Client: The target is the NADH-FMN oxidoreductase RutF, of the flavin reductase (DIM6/NTAB) family, from Actinomycetes.

Target sequence: MARVCTPVCVATTLDRGRPHGTTVSAFTSLSMSPPMVLMALDRGSDLLALIRRTGRLGLNILAGGQSDLALCFARKGADKFADAEWSAESGAARLAGAAAWVGCAVSDLIDGGDHVIVLGTVLRAEAADAAPLTYHARTFGTHCPNADCLNAACACSRGV

Starting minibinder: RSLEEAMEELEKAQREMKELLKKAKKSGKGLSSEEMEEEFEKQQAFFLAFLIELAEEKKKKNN

Computed backbone of the complex, before any changes:
Amino acid sequence: MARVCTPVCVATTLDRGRPHGTTVSAFTSLSMSPPMVLMALDRGSDLLALIRRTGRLGLNILAGGQSDLALCFARKGADKFADAEWSAESGAARLAGAAAWVGCAVSDLIDGGDHVIVLGTVLRAEAADAAPLTYHARTFGTHCPNADCLNAACACSRGV
Amino acid sequence: RSLEEAMEELEKAQREMKELLKKAKKSGKGLSSEEMEEEFEKQQAFFLAFLIELAEEKKKKNN
Repeated sequence: MARVCTPVCVATTLDRGRPHGTTVSAFTSLSMSPPMVLMALDRGSDLLALIRRTGRLGLNILAGGQSDLALCFARKGADKFADAEWSAESGAARLAGAAAWVGCAVSDLIDGGDHVIVLGTVLRAEAADAAPLTYHARTFGTHCPNADCLNAACACSRGV
Repeated sequence: RSLEEAMEELEKAQREMKELLKKAKKSGKGLSSEEMEEEFEKQQAFFLAFLIELAEEKKKKNN
């Protein structure tokens, strides 16, 4: 039986035409009606400081083939968007190829101690037919829907 | 049935999270690290299951 995994996203905003983003694992859907999401950002997060000004947040829920993007946006310093294909949408940066896009207006910020919980009202959401990228025990993976997956490149074949 | 079950479980978890957030906001003290981790793990498990079922449904419709 597979162990419980988490989805991975790159959370973004667009500040005066400049995209900013960081890899986040602490996020989920909060409400279906009205559609809302939430995520937790470290209190010292650069992205948190920016979304306080912009009021806009994009969630790029990564697809199974996008672990390189997850690693890229987990780093500090370098221009993370230089090698990424992206477009402006809903006041944030939408990354190409994601399993799902969720563009949001920030509706609330709740103090959670060493983290701030960010609530977003969904402005636009779009899902692809791609399986989401997962993260478990410091290993990236994906869900394989076929019971007999023999492709050596398939992530599910690595776990056995 | 699988997508519908995943959505129902996610919606139940969402109601529980909303109540926790109301209490944290009303108290002004936020959530403890333990409360956050425990509730997030539960929410993310249901959310991941929903995302997987949604992707499967979209594959069926595209074929």

Consultant: Every structure and binding outcome here is a computed prediction, not a measurement.

Client: What does tryptophan in place of the binder's Met36 do?

Consultant: It is predicted to improve binding. In the second helix, methionine touches the target's His115 and Ile117; tryptophan keeps Ile117 and reaches Ala40, perhaps filling this nonpolar patch better. Binder Leu31 also gains a backbone hydrogen bond with target Asp111. This becomes the running best.

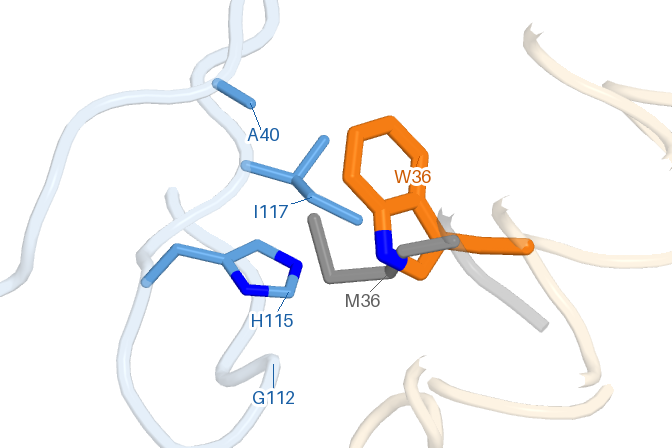
Tryptophan (orange) in place of Met36 (gray), with target Ala40, His115 and Ile117 in blue. Throughout, dashed lines are the polar contacts of just the one model drawn; the text goes by what most predictions agree on, which may be fewer bonds.

Client: And isoleucine in place of Phe40, with histidine in place of Leu48?

Consultant: The pair is predicted to impair binding and is dropped. Phenylalanine covers target Ala26, Phe27, Thr28 and Leu38, while isoleucine reaches only Thr28. Histidine loses leucine's contacts with target Cys5, Thr6 and Pro132. Both second-helix sites lose packing, so neither can be blamed alone.

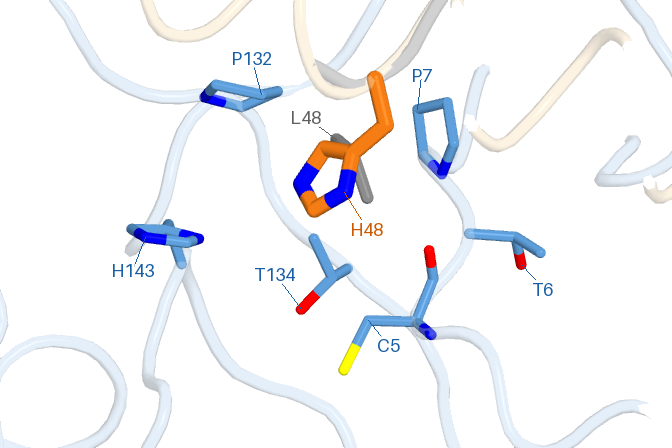
Histidine in place of Leu48, with target Cys5, Thr6, Pro7, Pro132 and Thr134.

Client: What about tyrosine in place of Phe40?

Consultant: Predicted binding is impaired, so phenylalanine stays. Tyrosine hydrogen-bonds to the target backbone at Ser25 and Ala26 but leaves Phe27, Thr28 and Leu38, and binder Gln43 and Gln44 each lose a hydrogen bond. Accommodating the hydroxyl seems to cost more than it returns.

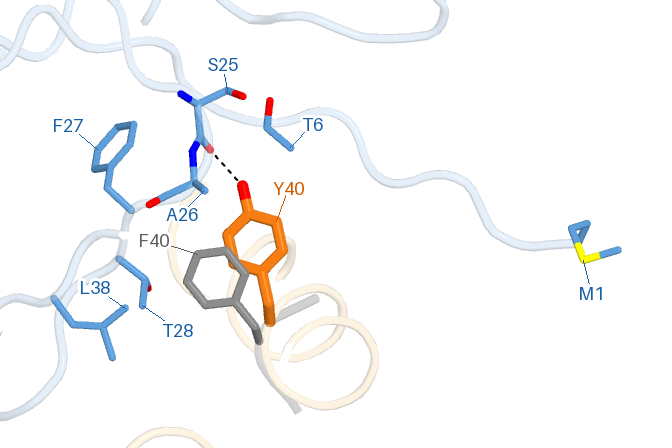
Tyrosine in place of Phe40, with target Ser25, Ala26, Phe27 and Thr28.

Client: Leucine in place of Lys18, together with methionine in place of Trp36?

Consultant: This candidate is predicted to impair binding and is set aside. In the first helix, leucine still touches target Leu30 but cannot make lysine's hydrogen bond to Ser31. Methionine trades target Ala40 for His115, reversing the earlier substitution. Either could contribute.

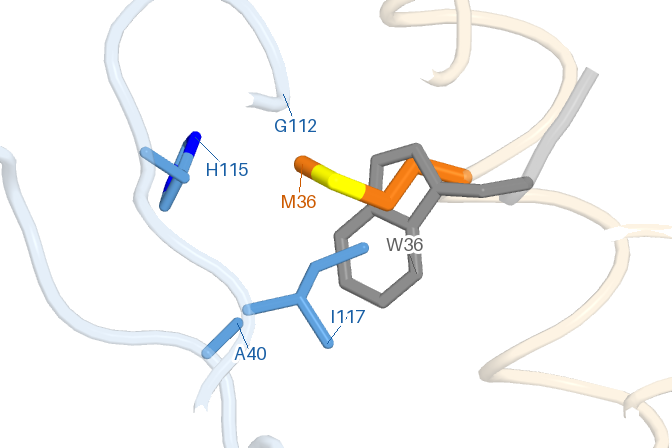
Methionine in place of Trp36, with target Ala40, His115 and Ile117.

Client: How about lysine in place of Ser33 and methionine in place of Phe40?

Consultant: Together they improve predicted binding, and both join the running best. Serine has no lasting partner, whereas lysine, early in the second helix, forms a salt bridge with target Asp114. Flexible, nonpolar methionine still lies against target Ala26, Phe27 and Thr28. The credit cannot be divided.

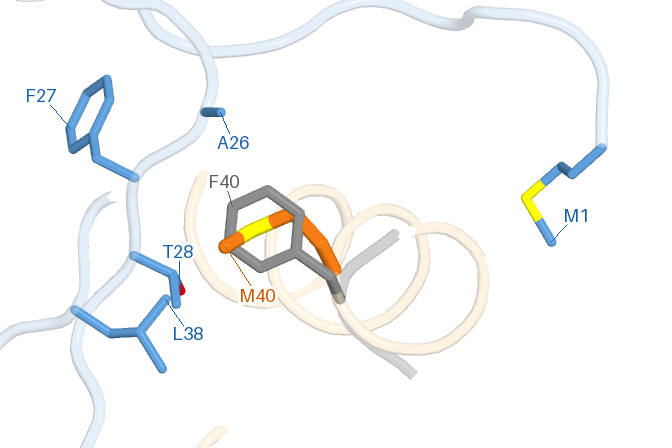
Methionine in place of Phe40, with target Ala26, Phe27, Thr28 and Leu38.

Client: Alanine in place of Trp36?

Consultant: That is predicted to impair binding, so tryptophan remains. Its contacts with target Ala40, His115 and Ile117 vanish, presumably because a methyl group cannot span the gap.

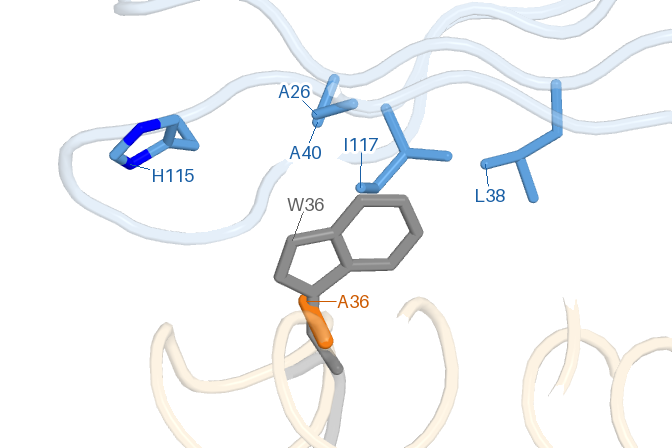
Alanine in place of Trp36, with target Ala40, His115 and Ile117.

Client: What happens with lysine in place of Gly30?

Consultant: Predicted binding is essentially unchanged, and glycine stays. In the loop between the helices, glycine only grazes target Asp111. Lysine rests against target Gly113, which apparently adds little.

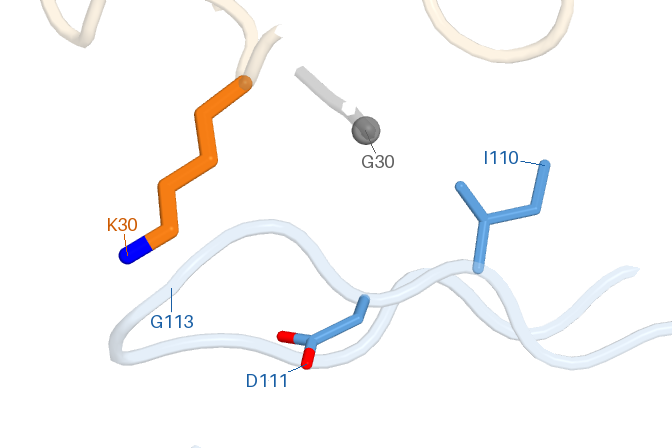
Lysine in place of Gly30, with target Asp111 and Gly113.

Client: And threonine in place of Gln43?

Consultant: Binding is predicted to improve, and threonine is carried forward. Both residues meet target Thr28 from the second helix, so the contacts do not explain the gain.

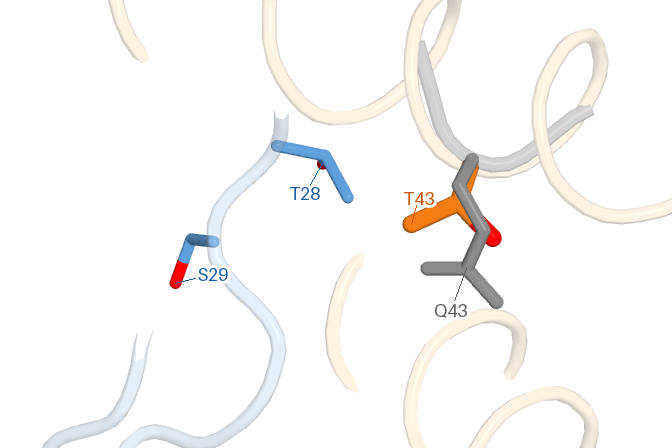
Threonine in place of Gln43, with target Thr28 and Ser29.

Client: Glutamine in place of Met40?

Consultant: It impairs predicted binding, so methionine stays. In the running best, methionine touches target Phe27, Thr28 and Leu38; glutamine meets only Ala26. They are similar in length, suggesting that a polar amide suits this largely nonpolar patch poorly.

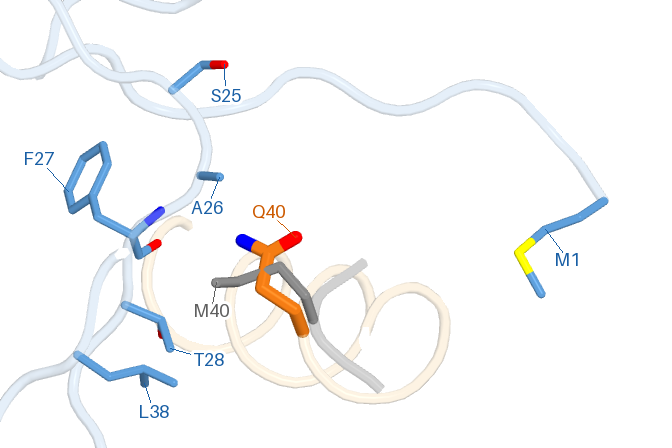
Glutamine in place of Met40, with target Ala26, Phe27, Thr28 and Leu38.

Client: What of serine in place of Trp36, with tyrosine in place of Met40?

Consultant: This candidate is predicted to impair binding severely and is discarded. No reliable bound arrangement emerges, so its contacts are unknown. Tryptophan's packing against target Ala40 and Ile117 and methionine's against Phe27, Thr28 and Leu38 may be too much to disturb at once.

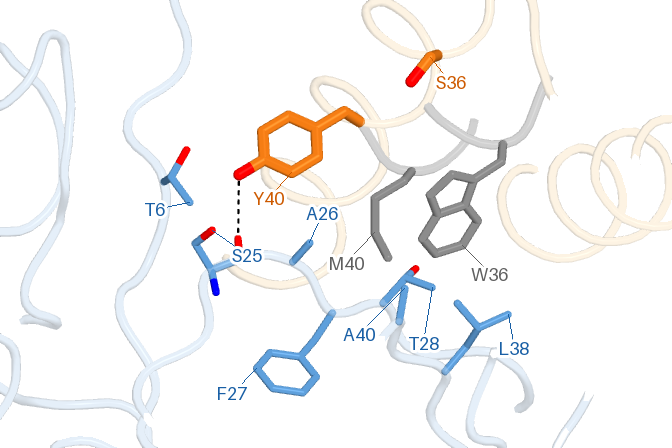
Serine in place of Trp36 and tyrosine in place of Met40, with target Phe27, Thr28, Leu38 and Ala40.

Client: Arginine in place of Glu41?

Consultant: Predicted binding holds about level, and glutamate is retained. It has no persistent contact from its place in the second helix; arginine reaches target Val4 without evident benefit.

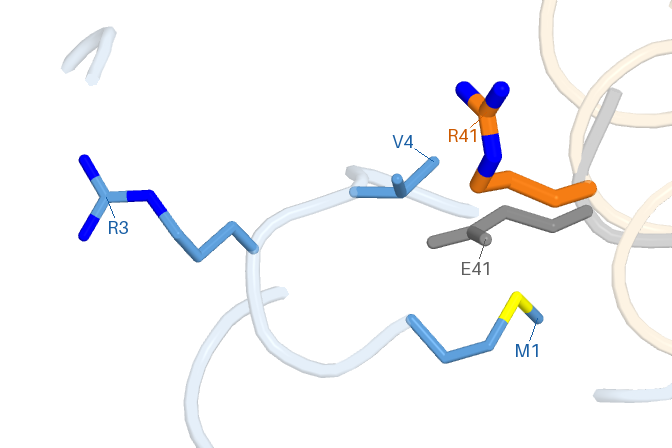
Arginine in place of Glu41, with target Met1, Arg3 and Val4.

Client: How does phenylalanine in place of Leu10 fare?

Consultant: It is predicted to impair binding greatly, so leucine stays. Leucine just brushes target Ser29 from the first helix. Phenylalanine reaches target Met32, but binder Glu11 loses that contact, and binder Gln14 loses its packing against target Ser29 and Ser31. The ring may crowd its neighbours out of position.

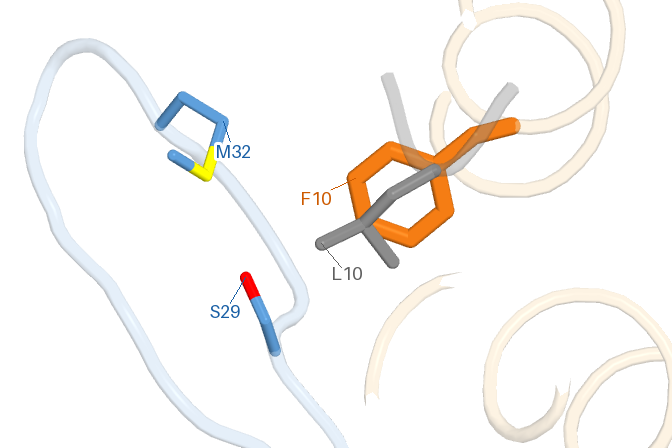
Phenylalanine in place of Leu10, with target Ser29 and Met32.

Client: Leucine in place of Trp36?

Consultant: There is little change in predicted binding, and the running best keeps tryptophan. Leucine holds target Ile117 but not Ala40, so an aromatic ring seems unnecessary. The contacts do not explain why leucine matches tryptophan when methionine falls short.

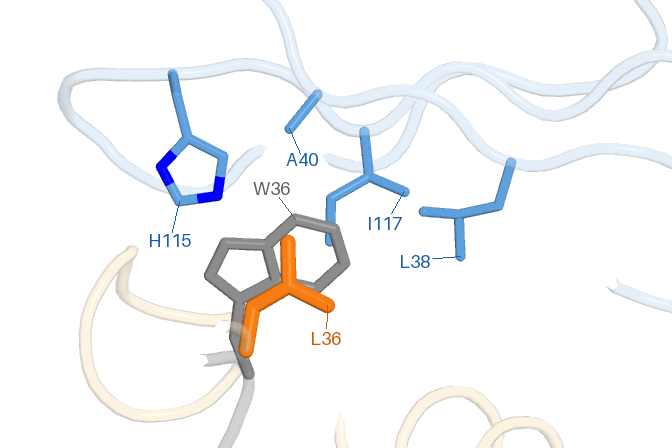
Leucine in place of Trp36, with target Ala40 and Ile117.

Client: And arginine in place of Met7?

Consultant: This substitution is predicted to improve binding and enters the running best. Either side chain leans on target Met32 from the first helix, leaving the reason unclear.

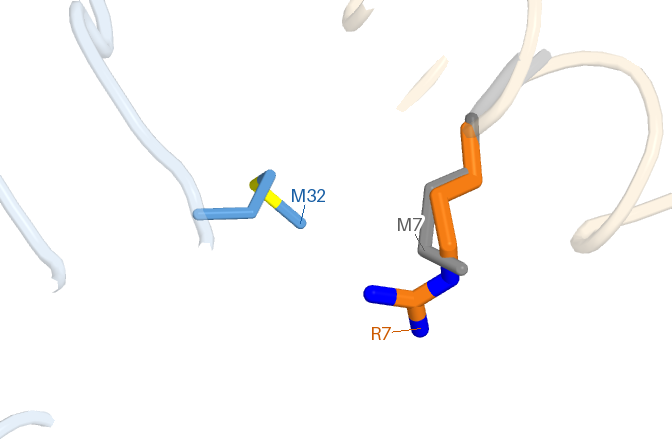
Arginine in place of Met7, with target Met32.

Client: What does histidine in place of Lys33 do?

Consultant: It impairs predicted binding, so lysine stays. The salt bridge to target Asp114 disappears, probably because histidine is shorter and mostly uncharged. Binder Trp36 also loses its contacts with target Gly112 and His115, including a hydrogen bond to the Gly112 backbone.

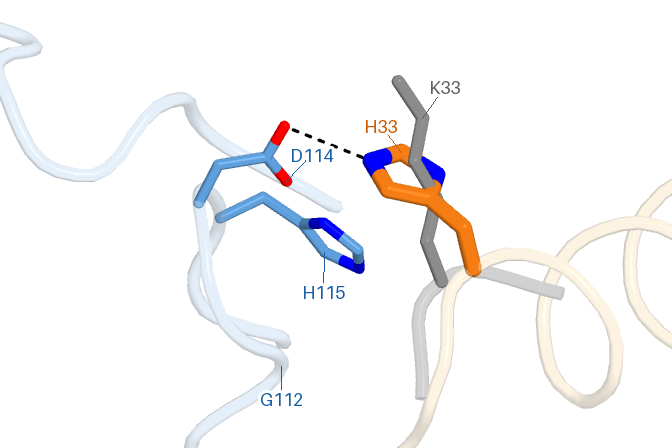
Histidine in place of Lys33, with target Gly112, Asp114 and His115.

Client: Leucine in place of Lys59?

Consultant: Predicted binding is sharply impaired, and lysine is kept. Both touch target Asp129 from late in the second helix, but leucine removes a positive charge beside that acid. Farther away, binder Leu31 and Trp36 lose hydrogen bonds to target Asp111 and Gly112, and binder Leu21 leaves target Leu119, so the whole binder may shift.

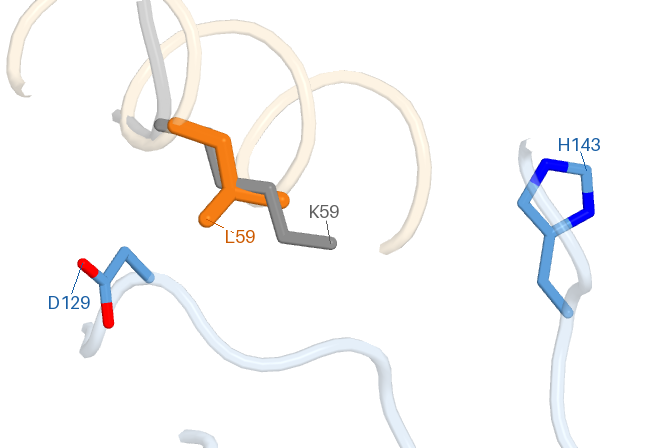
Leucine in place of Lys59, with target Asp129 and His143.

Client: Which design is best overall?

Consultant: The one carrying Arg7, Lys33, Trp36, Met40 and Thr43. It is predicted to bind far better than the starting design, with a confidently modelled interface.

Its sequence: RSLEEAREELEKAQREMKELLKKAKKSGKGLSKEEWEEEMEKTQAFFLAFLIELAEEKKKKNN

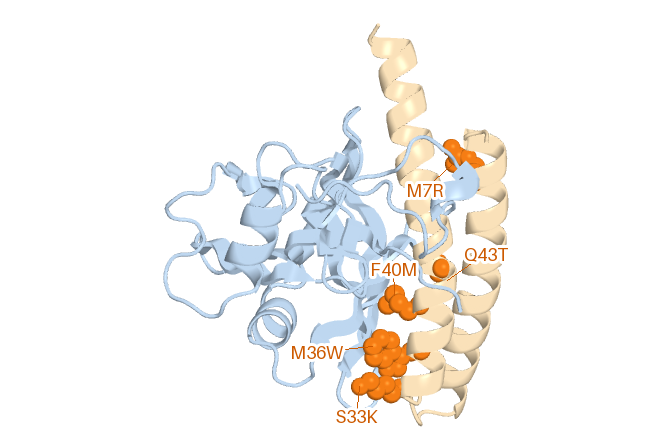
The final complex, with the target pale blue, the binder pale orange and the substituted side chains as orange spheres.

Client: So what does this target want from a binder?

Consultant: The predictions favor a nonpolar centre on the second helix: tryptophan or leucine at 36 against target Ile117, methionine or phenylalanine at 40 over target Phe27 and Thr28, and Leu48 by target Pro7 and Pro132. Binder Phe47, Gln14 and Gln44 add packing and hydrogen bonds around target Phe27 and Ser29, though none is varied here.

Around that centre, they favor threonine at 43, arginine at 7, and lysines at 33 and 59 beside target Asp114 and Asp129. They disfavor a very small residue at 36, a hydroxyl or amide at 40, a bulky ring at 10, and losing either of those lysines.